# Antibody Fv substitutions against a surface-adhesin protein E-like domain

The target was a surface-adhesin protein E-like domain-containing protein from a Betaproteobacteria bacterium.

Target sequence: MKKLCALALLLTVHGAQADWVALAEQNGATFYIDLQTVTGSGELRQVWEMMDMPQPDAEGVRSVRFQMEYDCKGKRSRGLEMLAFADSMSAGKELARLGEDPEGWEDIESGSLYDKRLRAACGK

Starting Fv, numbered sequentially along each chain: VH: QVQLQQSGAELVKPGASVKLSCKASGYFFQYQSMNWVRQRPEQGLEWIGWIKPSGNDIQYNEKFKGKATLTTDTSSSTAYMQLSRLTSEDSAVYFCARYHLRDQTIYWGQGTLVTVSA VL: DIVMTQSPATLSVTPGDRVSLSCRASQSIGTTLHWYQQKSHESPRLLIKYASTLISGIPSRFSGSGSGSDFTLSINSVEPEDVGVYYCQNDGNGTWTFGAGTKLELK

Structure prediction before any mutation:
Amino acid sequence: MKKLCALALLLTVHGAQADWVALAEQNGATFYIDLQTVTGSGELRQVWEMMDMPQPDAEGVRSVRFQMEYDCKGKRSRGLEMLAFADSMSAGKELARLGEDPEGWEDIESGSLYDKRLRAACGK
Amino acid sequence: QVQLQQSGAELVKPGASVKLSCKASGYFFQYQSMNWVRQRPEQGLEWIGWIKPSGNDIQYNEKFKGKATLTTDTSSSTAYMQLSRLTSEDSAVYFCARYHLRDQTIYWGQGTLVTVSA
Amino acid sequence: DIVMTQSPATLSVTPGDRVSLSCRASQSIGTTLHWYQQKSHESPRLLIKYASTLISGIPSRFSGSGSGSDFTLSINSVEPEDVGVYYCQNDGNGTWTFGAGTKLELK
Repeated sequence: MKKLCALALLLTVHGAQADWVALAEQNGATFYIDLQTVTGSGELRQVWEMMDMPQPDAEGVRSVRFQMEYDCKGKRSRGLEMLAFADSMSAGKELARLGEDPEGWEDIESGSLYDKRLRAACGK
Repeated sequence: QVQLQQSGAELVKPGASVKLSCKASGYFFQYQSMNWVRQRPEQGLEWIGWIKPSGNDIQYNEKFKGKATLTTDTSSSTAYMQLSRLTSEDSAVYFCARYHLRDQTIYWGQGTLVTVSA
Repeated sequence: DIVMTQSPATLSVTPGDRVSLSCRASQSIGTTLHWYQQKSHESPRLLIKYASTLISGIPSRFSGSGSGSDFTLSINSVEPEDVGVYYCQNDGNGTWTFGAGTKLELK
């Protein structure tokens, strides 16, 4: 019974209450990262991020939560999953859920917003 | 890099049909709606409709129902618009446009000129 | 049906002028108003979204204001490269409605 309680506590920390840290704003959206969700080894890291918009877009989307994978040495990124929500901060109705972006890896320019996100996920 | 690449110019006869394409690139392209817009010579922008690439969700401007048919091929990240029963009123540049998640802005294709001439 | 009315239809300016372009919606649209620039033989380009949010990469001489039904695009010092047509657009309810445009030209 103690093992289940300890496992539930760890899952509760990661699943019940995300620790969203604001990284930047771009074009009215605020970008967040949950560093508690960082996984991976070697040069690869996976992490959950979120975009929060001050107003719903034309499709009714107010926020987007997505899992990214970063190649820390190669300075590349790709999207693994995306969830769109009707309310701020991943709240409300889930409007869409998409899997891995078929375009695959894309290079990250130094100094870009994606570079800032990569550095956060890679611990630099 | 070109975010939306449209097919080349079309010269067609009245009564024909034409199928235009718009190939998208970028993160999570499967979610965001593809919009289509007409611009006739020396005139403003007219919204035709949108289609979501991952589903059967389509919205047409009522003016273009029966004229335009929107489809997608998600395996090639391409949206299509077929224009039917063309007349000289359909001579225009046709744009695709889509919100780009990664860049937090809307991108427009370069436009496809359709000329309907006897 | 929402109608977007832009004025003036044409604005002739000298580089360095401060200009304002008007867009009026036929009913309240909150801040769901976007501004585009279209240069001759080019695709439209988004300048401002949600009335006042300047898009990254757009020069800071552009600004937007307004809410409800009255909106303004301002250029605080016009450059020769700003020549083109400016459109306002509402995309509430998932449909797009454009104004007729304001043509900005040099004297």

All structures and changes in binding came from prediction, not measurement.

## Step 1

Heavy Y27->T, in CDR-H1, was predicted to improve binding and gave the new template, the design on which further substitutions were made. The backbone hydrogen bond at this position moved from target D101 to target E106. Meanwhile, heavy D103 lost its bond to target Q26, and heavy Q104 its packing against target N27. These exchanges did not obviously explain the gain.

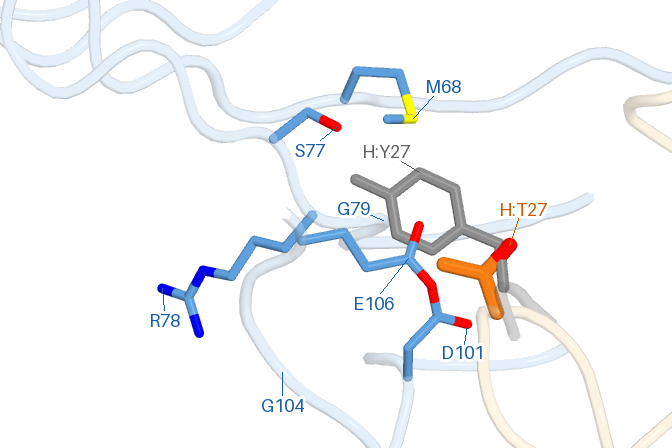
Heavy Y27->T near target D101 and E106, with the old side chain gray, the new one orange and target residues blue. Only one of the repeated predictions is pictured each time, with dashes for its possible hydrogen bonds; some don't hold up in repeat predictions, and the text doesn't count them.

## Step 2

Heavy S33->L + light I55->Y was predicted to impair binding severely. Heavy S33 had hydrogen-bonded to target E59, and light I55 had rested against target N27. Leucine lacks serine's hydroxyl and tyrosine needs more room than isoleucine, so either could have been responsible. The variant could not be placed reliably on the target.

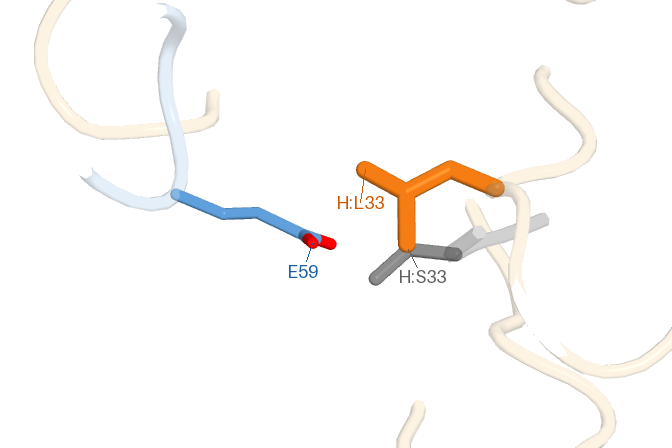
Heavy S33->L beside target E59.

## Step 3

A large loss of binding was predicted for heavy D103->T + light Y50->P. In the template, the heavy D103 backbone bonded to target N27, and the light Y50 ring lay against target Q55. Proline removes that ring and constrains the backbone, but with no dependable model of the complex, the cause stayed open.

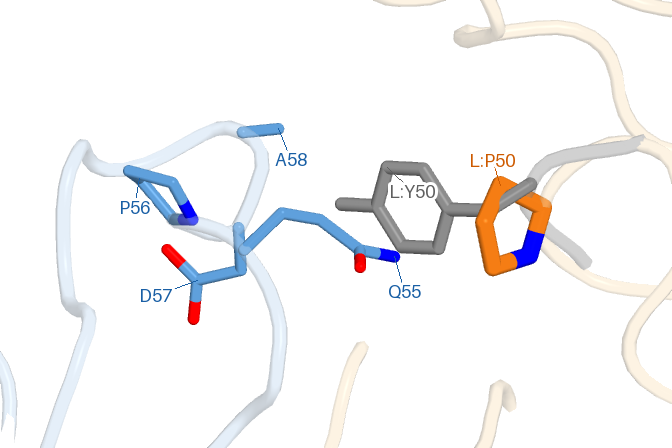
Light Y50->P laid onto the template's pose, near target Q55 and P56.

## Step 4

Heavy T27->N was predicted to leave binding about the same, so threonine stayed. Asparagine gave up the backbone bond to target E106 and only grazed target D101 and E106. That bond was apparently dispensable here.

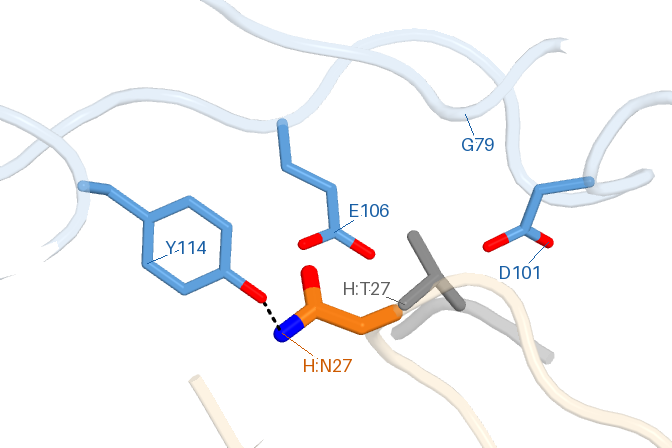
Heavy T27->N near target D101 and E106.

## Step 5

Heavy G26->D + light D91->V was predicted to impair binding greatly, and the variant's placement was uncertain. The heavy G26 backbone had bonded to target E106, while light D91, in CDR-L3, had merely brushed target A58. An aspartate near the acidic target loop might be repelled, although the valine could also have been at fault.

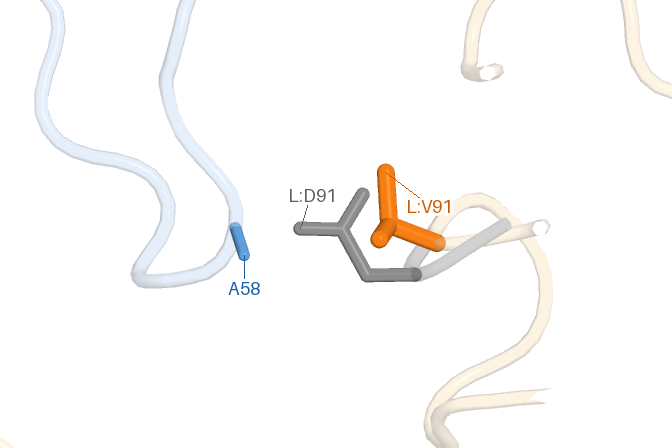
Light D91->V laid onto the template's pose, beside target A58.

## Step 6

With heavy Q30->L + heavy Y31->D, binding was predicted to be impaired. Heavy position 30 hardly reached target L98 either way. Heavy Y31 had covered target V61, M82, A84, A96 and L98, whereas aspartate kept only L98. A charged side chain probably suited this hydrophobic patch poorly. Heavy Q104 also lost its backbone bond to target N27.

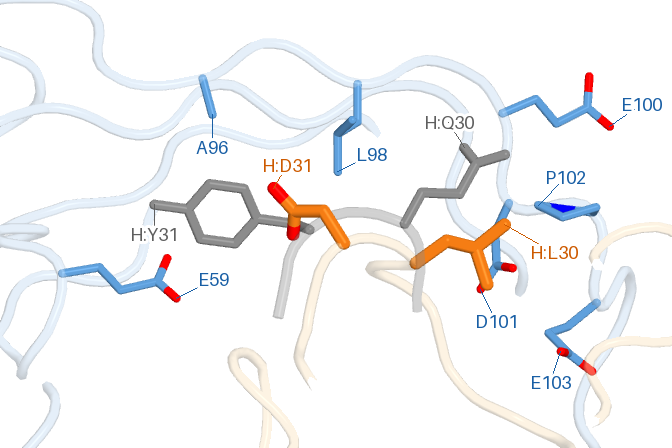
Heavy Q30->L + heavy Y31->D near target A96 and L98.

## Step 7

Light Y50->V + light I55->M, both in CDR-L2, was predicted to impair binding sharply. Methionine preserved the contact with target N27, but valine scarcely reached target Q55, and the backbone bond from heavy Q104 to target N27 disappeared. The missing ring was the likelier cause, though it was not tested alone.

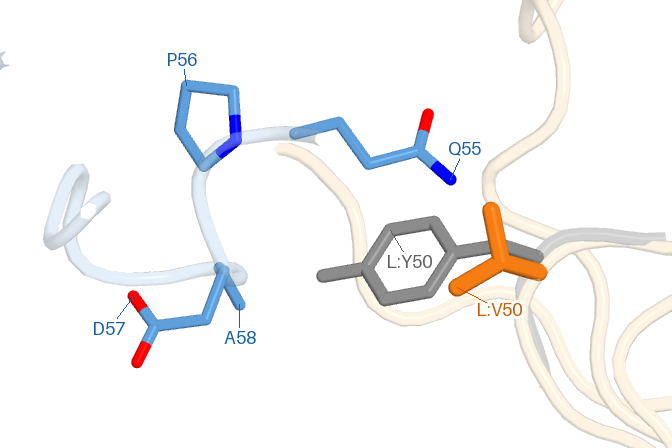
Light Y50->V near target Q55 and P56.

## Step 8

Heavy D103->F + light S56->A was also predicted to impair binding greatly. Both original residues had made backbone hydrogen bonds to target N27. Such bonds can survive a side-chain swap, but only if the loop keeps its position. No trustworthy pose emerged to show what had moved.

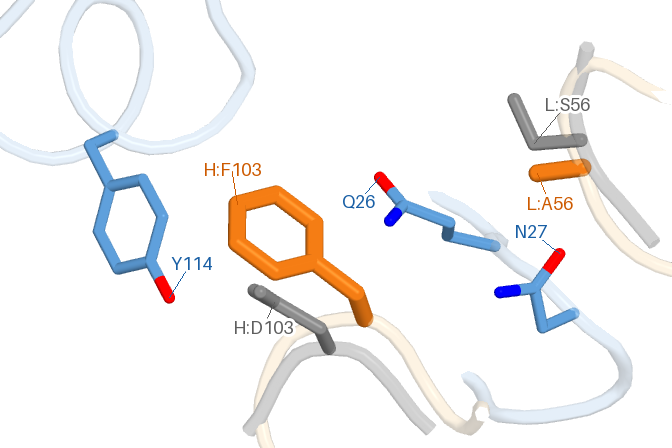
Heavy D103->F + light S56->A laid onto the template's pose, near target Q26, N27 and Y114.

## Step 9

The prediction for heavy Y31->W + heavy D103->Q was impaired binding. Tryptophan kept target M82 and L98 but lost V61, A84 and A96. Glutamine retained the backbone bond to target N27 and added bonds to target Q26 and Y114, while heavy Q104 left target M53. The extra hydrogen bonds may not have made up for the lost hydrophobic packing.

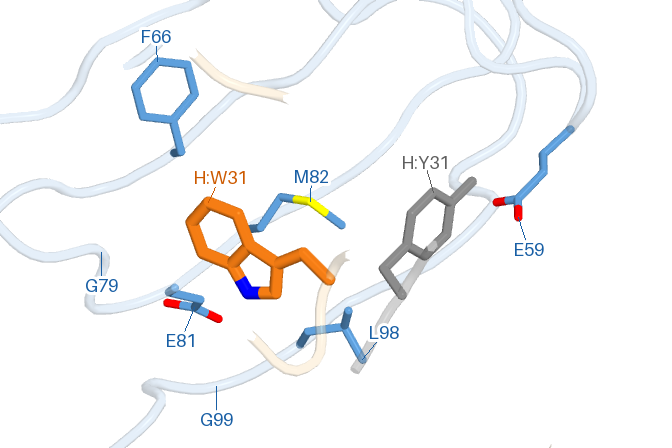
Heavy Y31->W near target M82 and L98.

## Step 10

Heavy G26->Y was predicted to impair binding. The backbone bond to target E106 vanished, and the ring only skimmed target D101 and E103. Also lost were the bonds from heavy F28 to target D101 and heavy S33 to target E59, and the packing of heavy R102 against target Y114. The ring seemed to displace the binder while offering this acidic loop little.

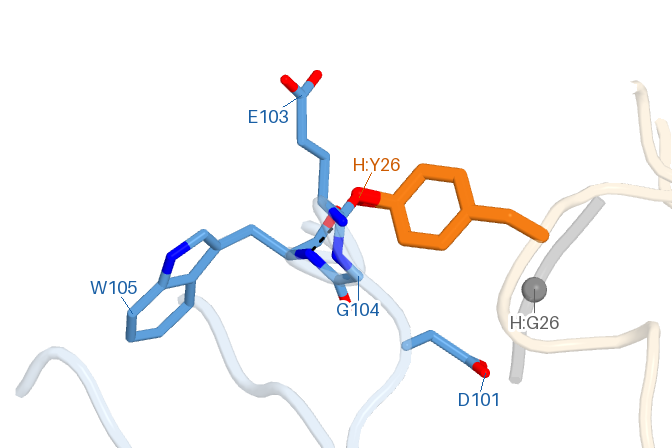
Heavy G26->Y near target D101 and E103, with the old binder laid onto the new pose.

## Step 11

Heavy G26->R + heavy R102->Y was predicted to improve binding and became the template. Heavy R102, in CDR-H3, had formed a salt bridge with target E106 and leaned on target Y114, but it sat close to the like-charged target R117. Tyrosine settled against target F66 instead. The new heavy R26 lost glycine's backbone bond and made only faint contact with target E106. Relieved repulsion, aromatic packing and a positive charge near the acidic loop could each have helped.

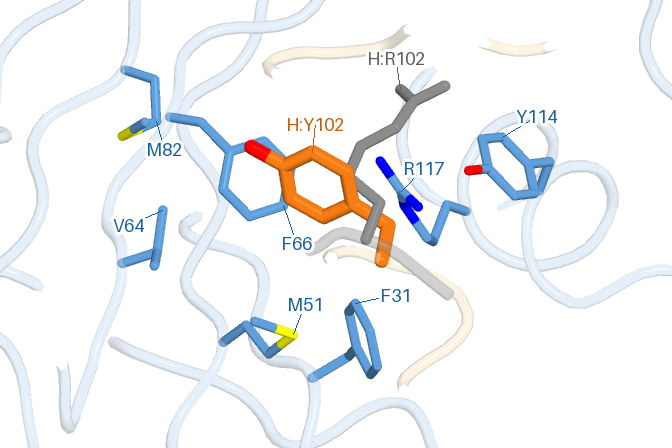
Heavy R102->Y among target F66, Y114 and R117.

## Step 12

Little change in binding was predicted for heavy F29->Y + heavy Y31->P, which was not kept. Heavy position 29 moved from target F66 to target L98, E100, D101 and P102. Proline held target L98 but lost M82. Either a ring at heavy 31 was not essential, or the new tyrosine compensated.

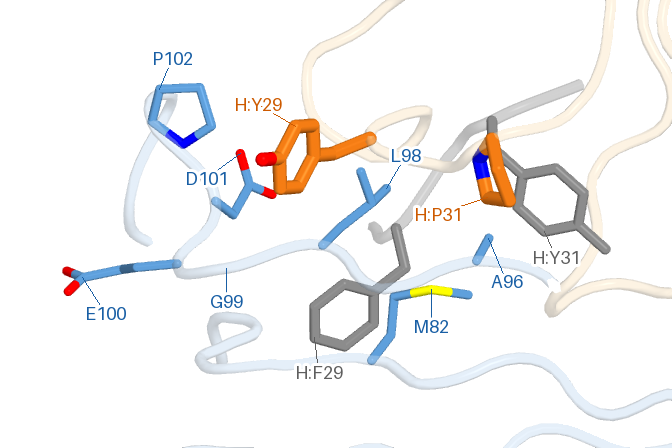
Heavy F29->Y + heavy Y31->P near target M82, L98 and D101.

## Step 13

Heavy F28->L was predicted to be roughly neutral for binding, and the template stood. Leucine fitted against target D101, which phenylalanine had only grazed. Heavy F29 gained contact with target L98, but heavy S77 lost its hydrogen bond to target E103, perhaps an even trade.

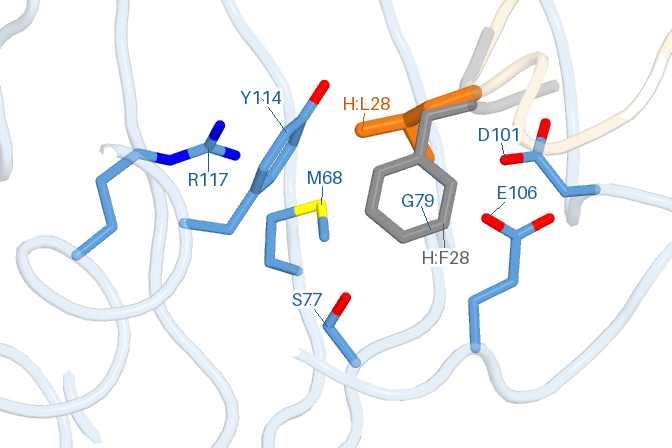
Heavy F28->L near target G79, D101 and E106.

## Step 14

Heavy Y102->I + light K49->F was predicted to improve binding, and both substitutions entered the template. Isoleucine kept target F66 and added V64, suggesting that a branched aliphatic side chain suited this hydrophobic strand surface. In the framework, light K49 had hydrogen-bonded to the backbone of target N27, a residue that phenylalanine hardly touched. Elsewhere, heavy R26 closed in on target E106 and heavy Y99 bonded to target D57. Neither substitution could be credited alone.

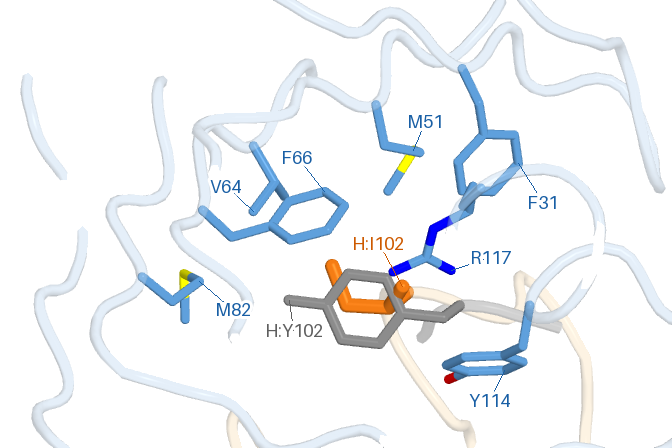
Heavy Y102->I near target V64 and F66.

## Step 15

Heavy K52->N + heavy D103->F was predicted to impair binding severely. Heavy K52, in CDR-H2, had formed a salt bridge with target E59, whereas asparagine found no lasting partner. Phenylalanine kept the backbone bond to target N27 and the packing against target Y114, but could not supply aspartate's hydrogen bond to Y114. Either polar loss could have mattered.

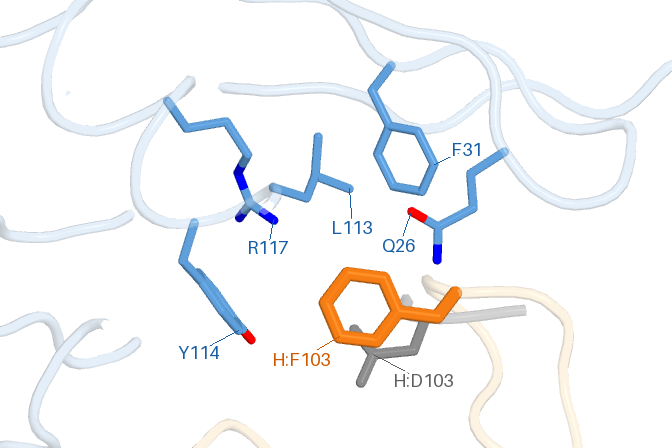
Heavy D103->F near target Q26, Y114 and R117.

## Step 16

Heavy Y31->W, this time alone, was predicted to make little difference to binding and was not adopted. Tryptophan retained target M82, A96 and L98 and extended to target E59 and V61, so wider contact did not guarantee a gain. The result cast suspicion on heavy D103->Q in step 9, although the template had since changed.

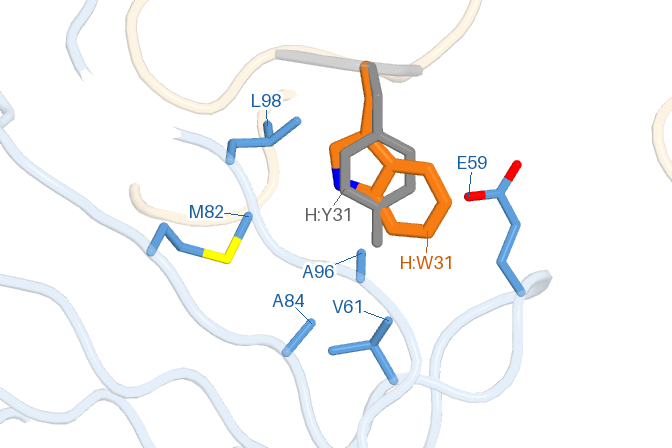
Heavy Y31->W near target V61, M82, A96 and L98.

## Step 17

For heavy F28->N + heavy Y31->F, predicted binding was essentially unchanged, as was the template. Heavy F28 had lain across target G79, E81 and M82, while asparagine hydrogen-bonded to target E106 and the G79 backbone. Phenylalanine at heavy 31 kept target M82 and L98 but lost A96. Heavy F29 picked up target G79 and L98, possibly filling in for the missing ring.

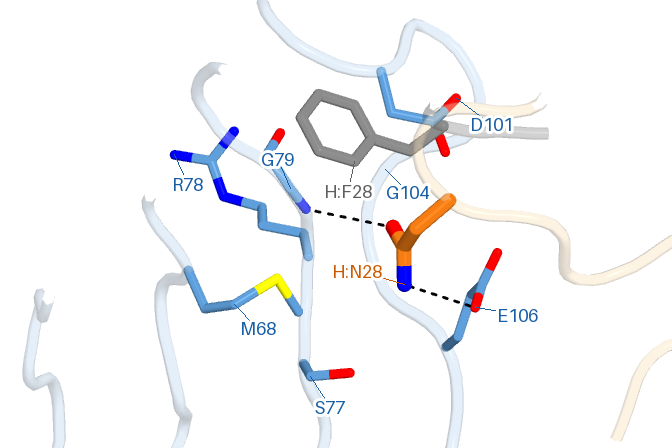
Heavy F28->N near target G79 and E106.

## The final design and what the target favored

The best design came from step 14 and carried heavy G26->R + heavy Y27->T + heavy R102->I + light K49->F. It was predicted to bind far better than the starting Fv, with a confidently modelled interface.

Final sequence: VH: QVQLQQSGAELVKPGASVKLSCKASRTFFQYQSMNWVRQRPEQGLEWIGWIKPSGNDIQYNEKFKGKATLTTDTSSSTAYMQLSRLTSEDSAVYFCARYHLIDQTIYWGQGTLVTVSA VL: DIVMTQSPATLSVTPGDRVSLSCRASQSIGTTLHWYQQKSHESPRLLIFYASTLISGIPSRFSGSGSGSDFTLSINSVEPEDVGVYYCQNDGNGTWTFGAGTKLELK

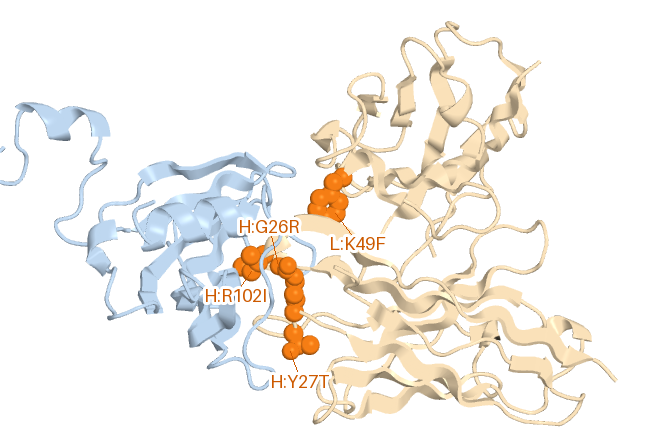
The whole final complex, with the target pale blue, the binder pale orange and side chains that differ from the start as orange spheres.

The predictions favored hydrophobic side chains against the target's strands. Heavy L101 and I102 covered target M51, M53, V61, V64 and F66, and heavy Y31 covered target M82, A96 and L98. Heavy 31 tolerated several nonpolar residues, and heavy 28 accepted leucine or, in a pair, asparagine.

At the target's acidic loops, the predictions favored positive or hydrogen-bonding partners. Heavy R26 and K52 formed salt bridges with target E106 and E59, respectively. Heavy T27 bonded to target D101, heavy S77 to E103 and heavy Y99 to D57.

Target N27 received backbone bonds from heavy D103, heavy Q104 and light S56, with light T53 and I55 alongside. The predictions favored keeping this arrangement, including aspartate at heavy 103 for target Y114 and tyrosine at light 50 for target Q55. Every variant that replaced heavy D103, light Y50 or light I55 fared worse, though always with a second substitution present.

Tyrosine at heavy 26 was disfavored on its own. On the weaker evidence of paired substitutions, the predictions also argued against aspartate at heavy 26 or 31, a positive charge near target R117, and removing heavy S33 or K52 from beside target E59.